# Substitutions in a nanobody against a bacterial DUF177 domain-containing protein

Target, a bacterial DUF177 domain-containing protein: MSEKKNVLAPFLLAFAGLKEGVHHFNRDISSKFFDAFNYTEFNSAALFVEIDLTKKANMLEVRFTVSGNVRVSCDLTNELFDLPLTPTHEFLVKFGGEFNDENEHLLILPHGSHHLDLAQTLFETIVLAVPQKKVHPGIENGSLQSDLLDRLDKLYPGESINESEITDPRWDALKKLKKD

Starting nanobody: EVQLVESGGGLVQAGGSLRLFCAASGFTYIWPLMAWLRQAPGKRREWVADITYLGRADYADSVKDRFTISRDNAKNTVSLQMNSLKPEDTAIYFCARTDKSEVDSVVGDIAVYDYWGQGTQVTVSS

Predicted structure:
Amino acid sequence: MSEKKNVLAPFLLAFAGLKEGVHHFNRDISSKFFDAFNYTEFNSAALFVEIDLTKKANMLEVRFTVSGNVRVSCDLTNELFDLPLTPTHEFLVKFGGEFNDENEHLLILPHGSHHLDLAQTLFETIVLAVPQKKVHPGIENGSLQSDLLDRLDKLYPGESINESEITDPRWDALKKLKKD
Amino acid sequence: EVQLVESGGGLVQAGGSLRLFCAASGFTYIWPLMAWLRQAPGKRREWVADITYLGRADYADSVKDRFTISRDNAKNTVSLQMNSLKPEDTAIYFCARTDKSEVDSVVGDIAVYDYWGQGTQVTVSS
């Protein structure tokens, strides 16, 4: 059995045997979950999800509540930091002729389905919760500023850098700010 | 070694309040369902309240609106604030937790808890 199937199996929920009403499921979401999607933007991940499934006669209602951290690179300094994420998502599941997931709030499963595969929707919910610009909190409130300057001093302690090997416009702009 | 250690029990008059604490140590699983259970003299253990890692709390009908469960995930502690205590609340109170990644809907089912503490006595005099 493949490693990908084992990692995603907890997110394949068998609903057909459930009675009507609200059902709660708790799951860990580790770095291996994202590896199964070939998603490499997280250095590591430690997340927990509570899945609320309400079974009704003709439909399901599903809600994800996620909490935890992903470890990402700061877009300004490349320093790794833990980014807390707390996304939620909810959608309906209805039954029809063909599978359809084009609407983020409505999933159509074929009649006679017995399982609900939540892995893709959960993956998208988490990834979309990441800000497009990832910045270490200390930079925004000034507490990281001395560490940034120290790191820049370590990277460029003198004139040893080969000019033909590098030119980074962000470095040039930051160098001007440091001199100001 | 894994441990759950309860504290805060004691003797209190009816209508009074107590706050129980439970400290967890030595566990590697970090997203447990945590619970308080109790056992009165001559009775079976019963579920009192539980709280998920995300803070969703559920209560037995007999304690609803009088007891409040809360948790501090950073300190690995759970507490139970007990108000308006009645003589029928007299029992040994146990802290309990799960040690597994898949916990399906189980409100009131004490069989899901993998670890229990030794308990703390609460006695409510009339």

The site lay mostly on the target's β-strands. The binder's CDR3 paired backbone to backbone with target H24 and N26, CDR1 sat over target D28 and F48, and CDR2 reached target H24, F48, E50 and T65. Numbering is sequential along each chain.

All structures and changes in binding were computed, and none was confirmed by measurement. Each variant was made from, and compared with, the best design so far, the incumbent.

## 1. E102H

Binder E102, in CDR3, rested against target P10 and R27. With histidine, predicted binding held steady, and the starting design remained the incumbent. H102 kept the R27 contact and hydrogen-bonded to the target's N26 backbone. The pose shifted, and gains in CDR2 may have offset losses in CDR1.

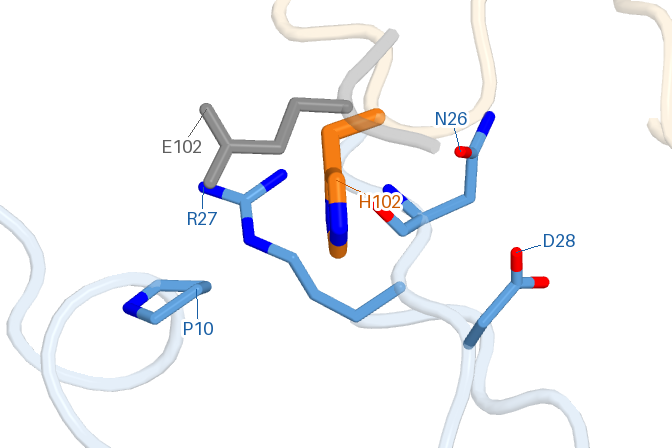
E102H beside target P10, N26, R27 and D28, with the old side chain gray, the new one orange and target residues blue. In every panel, a dashed line is a polar contact in that particular model; the text follows the consensus of the predictions, so the two can differ.

## 2. R56H

In CDR2, R56 lay against target H24 and hydrogen-bonded to it. The computed outcome of R56H was a loss. The variant could not be placed reliably, leaving the cause unclear.

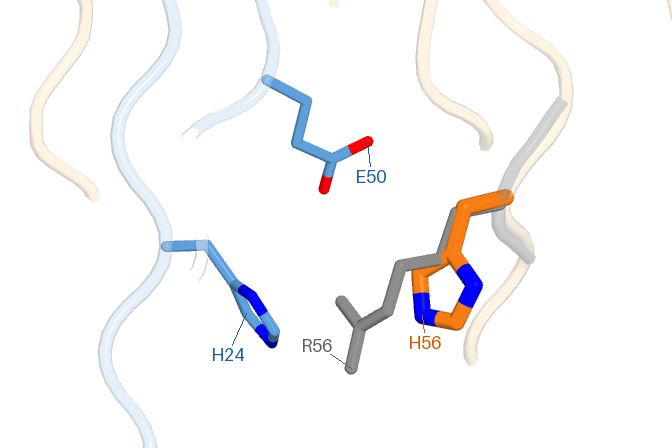
R56H laid onto the earlier pose, near target H24 and E50.

## 3. L54Y

Binder L54, also in CDR2, nestled among target F48, E50 and T65. All told, the L54Y variant was predicted to bind more weakly. Its pose was uncertain, so poor accommodation of the larger ring is only a guess.

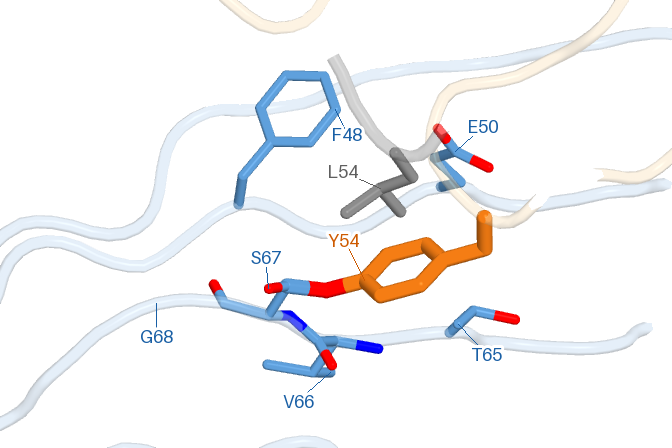
L54Y with target F48, E50, T65 and S67.

## 4. D104E

In CDR3, D104 touched target F25 and formed a salt bridge with target R27. Per the model, D104E probably left recognition intact, and it was not adopted. Glutamate preserves the charge, but no dependable pose showed whether the bridge survived.

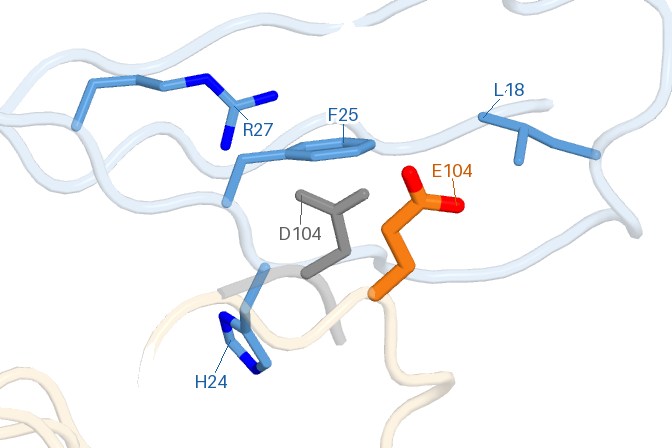
D104E with target L18, H24, F25 and R27.

## 5. W31R

CDR1's W31 spread across target D28, A46, L47 and F48. Arginine here raised predicted affinity greatly, and this variant became the incumbent.

R31 kept the F48 contact and formed a salt bridge with target D28. The binder shifted: its Y29 left target D28, its L33 met target H24, and its T52 and Y53 backbone hydrogen-bonded to target E50. A flexible cation suits an acidic neighbor, but removing the bulky indole may itself have allowed better seating.

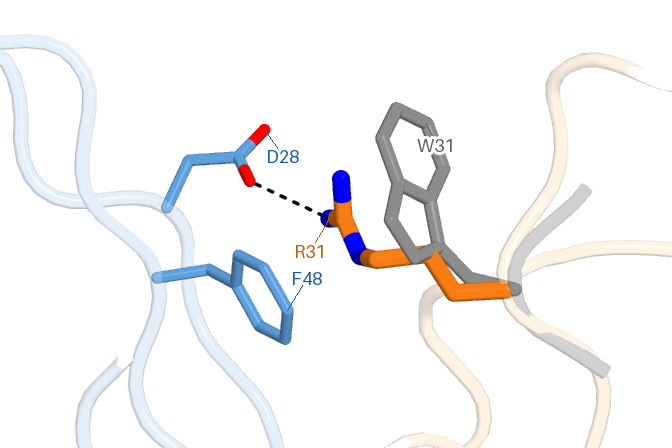
W31R near target D28 and F48, with the old binder laid onto the new pose.

## 6. R56D

Binder R56 now formed a salt bridge with target D52, hydrogen-bonded to target T65 and lay against the like-charged target R63. With aspartate, predicted binding deteriorated. D56 paired with R63 but sat close to the negative D52. That repulsion, with the loss of arginine's reach, probably outweighed the new bridge.

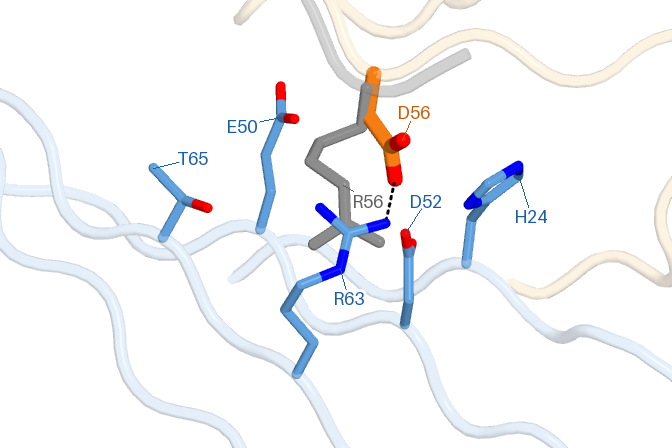
R56D among target H24, E50, D52, R63 and T65.

## 7. V107A

CDR3's V107 paired its backbone with target V22 and touched target V22 and H24. The modelled outcome of V107A was essentially no change, so valine stayed. Alanine lost the packing but kept the backbone bond, while binder R31 gained a hydrogen bond to target N26. The main chain seemed to matter more than valine's methyl groups.

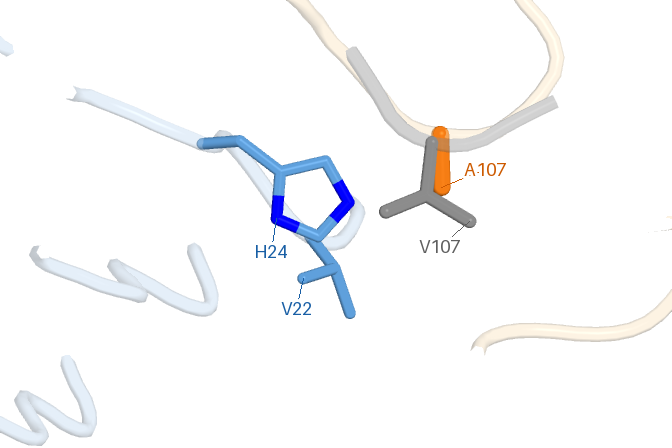
V107A beside target V22 and H24.

## 8. V106Y

The adjacent binder residue, V106, touched only target H23. Overall, the V106Y variant was predicted to bind far more strongly, and it became the incumbent.

Y106 covered target K19, G21 and H23 and hydrogen-bonded to the target's E20 backbone. Binder V103 also regained its backbone bond to target N26. The ring probably helped by reaching a loop that valine was too short to cover.

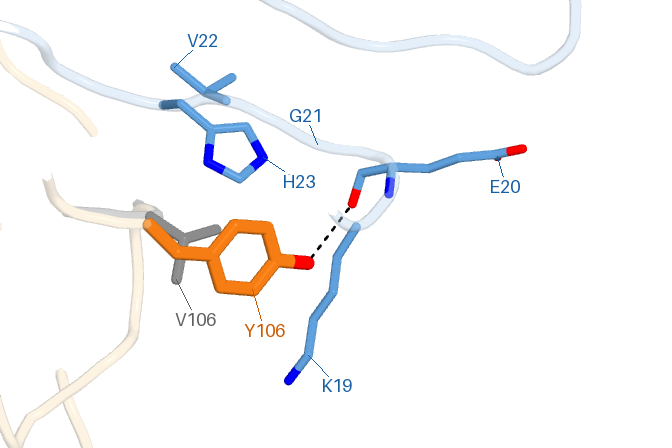
V106Y with target K19 through H23.

## 9. R31I

Binder R31 was salt-bridged to target D28 and leaned on target F48. By the model's estimate, R31I probably left recognition intact, and arginine was retained. I31 made no persistent contact, but binder I30 met target F48, and binder P32 and S101 engaged target N26. The bridge thus looked dispensable, suggesting that W31R owed much to removing tryptophan.

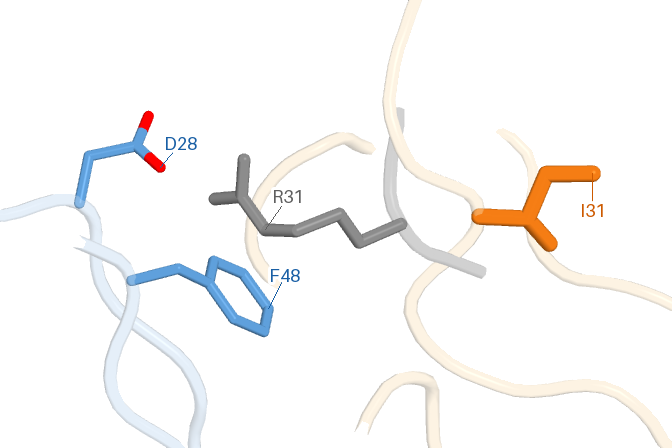
R31I near target D28 and F48.

## 10. L33T

In CDR1, L33 rested on target H24. Threonine kept predicted affinity about the same and was not carried forward. T33 only grazed target N26, so leucine's contact had probably contributed little.

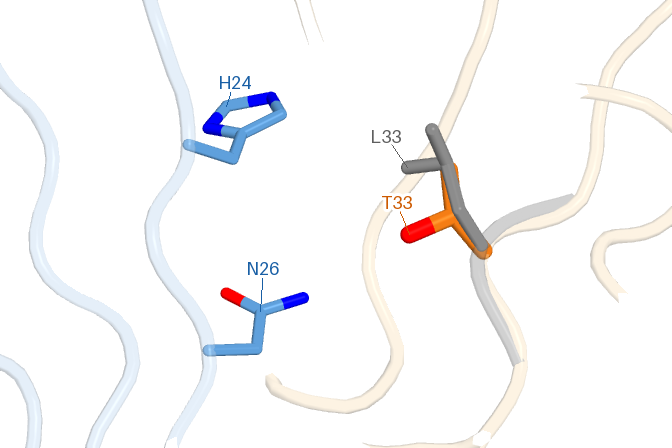
L33T with target H24 and N26.

## 11. L33F

The same binder leucine, still against target H24, was changed to phenylalanine. Predicted binding improved, giving a new incumbent.

F33 contacted both target H24 and N26. Binder S105 gained a hydrogen bond to the H24 backbone, although binder E102 and V107 lost their packing against N26 and H24, respectively. A broad ring plausibly spanned these neighbors on one face of the strand as neither leucine nor threonine could.

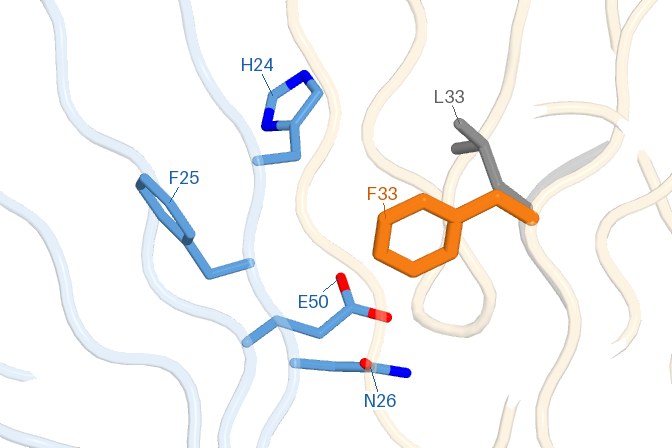
L33F with target H24, F25, N26 and E50.

## 12. R56K

Binder R56 lay against target H24 and bridged to target D52, with target R63 nearby. The computed outcome of R56K was no real change, and arginine stayed. Lysine only brushed H24 and D52. Since histidine and aspartate had fared worse in earlier backgrounds, positive charge may have counted for more than close packing.

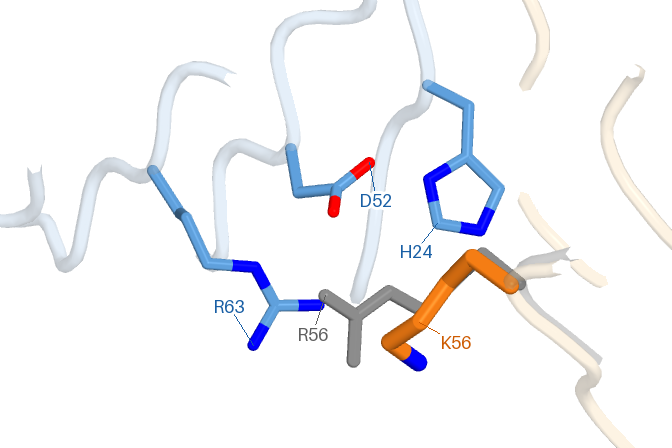
R56K near target H24, D52 and R63.

## 13. V107K

Binder V107 held target V22 through both backbone and side chain. All told, the V107K variant was predicted to bind far more weakly. K107 had no lasting contact, and binder S101 replaced V103 as the backbone partner of target N26. Given that alanine was tolerated, the long, charged side chain probably upset the strand pairing.

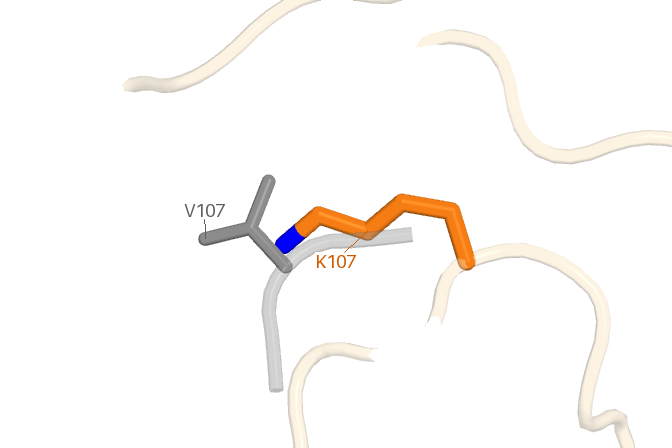
V107K, with the old binder laid onto the new pose and no target residue close enough to draw.

## 14. D104L

Binder D104 still touched target F25 and paired with target R27. Per the model, D104L impaired recognition severely. The pose shifted, placing L104 against target K19, G21 and H23, while binder S101 and V103 paired with target N26 and H24. CDR3 had apparently slipped by two residues, suggesting that the negative charge, which glutamate had preserved, helped set its register.

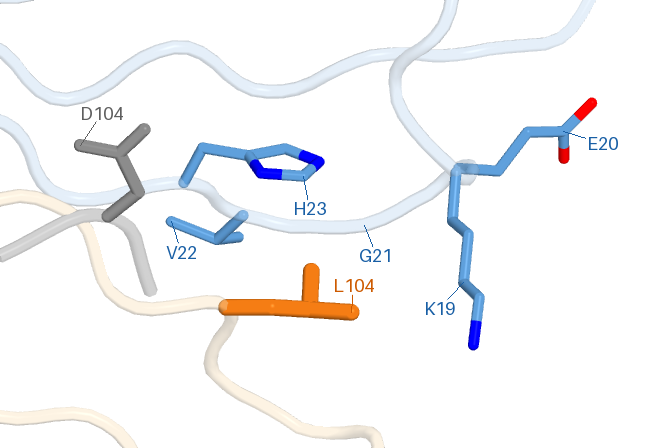
D104L beside target K19 through H23, with the old binder laid onto the new pose.

## 15. L54R

Binder L54 contacted target F48, E50, T65 and S67, and its backbone hydrogen-bonded to E50. Arginine lowered predicted affinity sharply. The pose moved and R54 found no stable partner, despite the prospect of pairing with E50. Together with L54Y, this suggested a patch suited to a compact hydrophobic side chain.

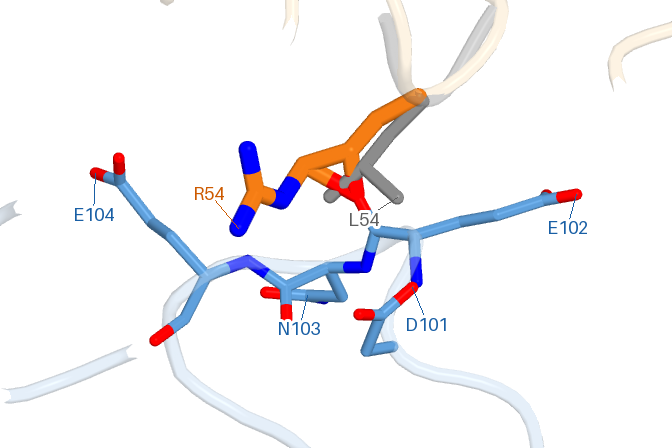
L54R with the target's D101, E102, N103 and E104, the old binder laid onto the new pose.

## 16. Y106F

Binder Y106 covered target K19, G21 and H23 and hydrogen-bonded to the target's E20 backbone. With phenylalanine, predicted binding held steady, and tyrosine was kept. F106 preserved the packing without that bond, pointing to the ring as the main contributor.

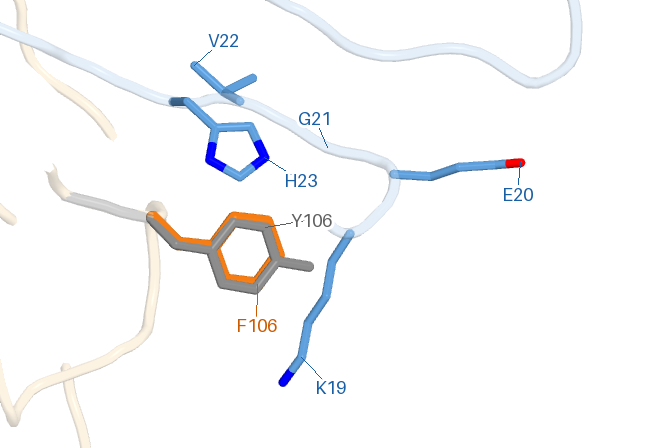
Y106F with target K19 through H23.

## The final design and what the target wants

The best design was W31R+L33F+V106Y, predicted to bind far better than the start through a confidently modelled interface.

Final sequence: EVQLVESGGGLVQAGGSLRLFCAASGFTYIRPFMAWLRQAPGKRREWVADITYLGRADYADSVKDRFTISRDNAKNTVSLQMNSLKPEDTAIYFCARTDKSEVDSYVGDIAVYDYWGQGTQVTVSS

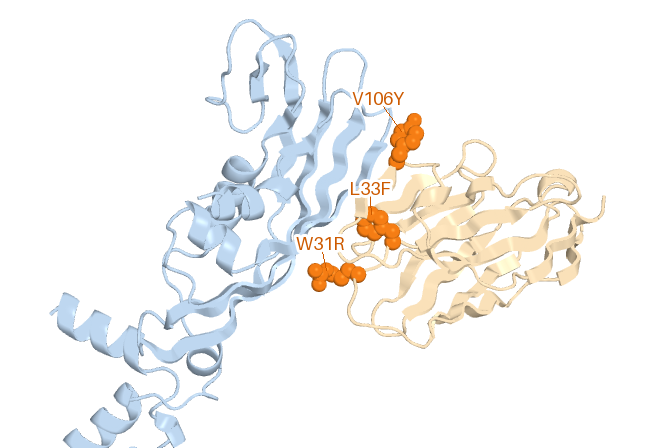
The final complex, with the target pale blue, the binder pale orange and side chains that differ from the start as orange spheres.

The predictions favored a CDR3 running along the target strand, with binder V103, S105 and V107 paired to the backbones of target N26, H24 and V22. Around that pairing, they favored an acidic residue at binder position 104, facing target R27, and aromatic rings at 106, against the target's K19–G21 loop, and at 33, over target H24 and N26. In CDR2, they favored leucine at 54, beside target F48, and a positive charge at 56, near target D52, with binder residues 52 to 54 hydrogen-bonding to target E50. Binder position 31 accepted arginine or isoleucine, and 107 valine or alanine.

The same predictions argued against tryptophan at 31, tyrosine or arginine at 54, and histidine or aspartate at 56. They also strongly disfavored leucine at 104 and lysine at 107, both of which appeared to pull CDR3 out of register.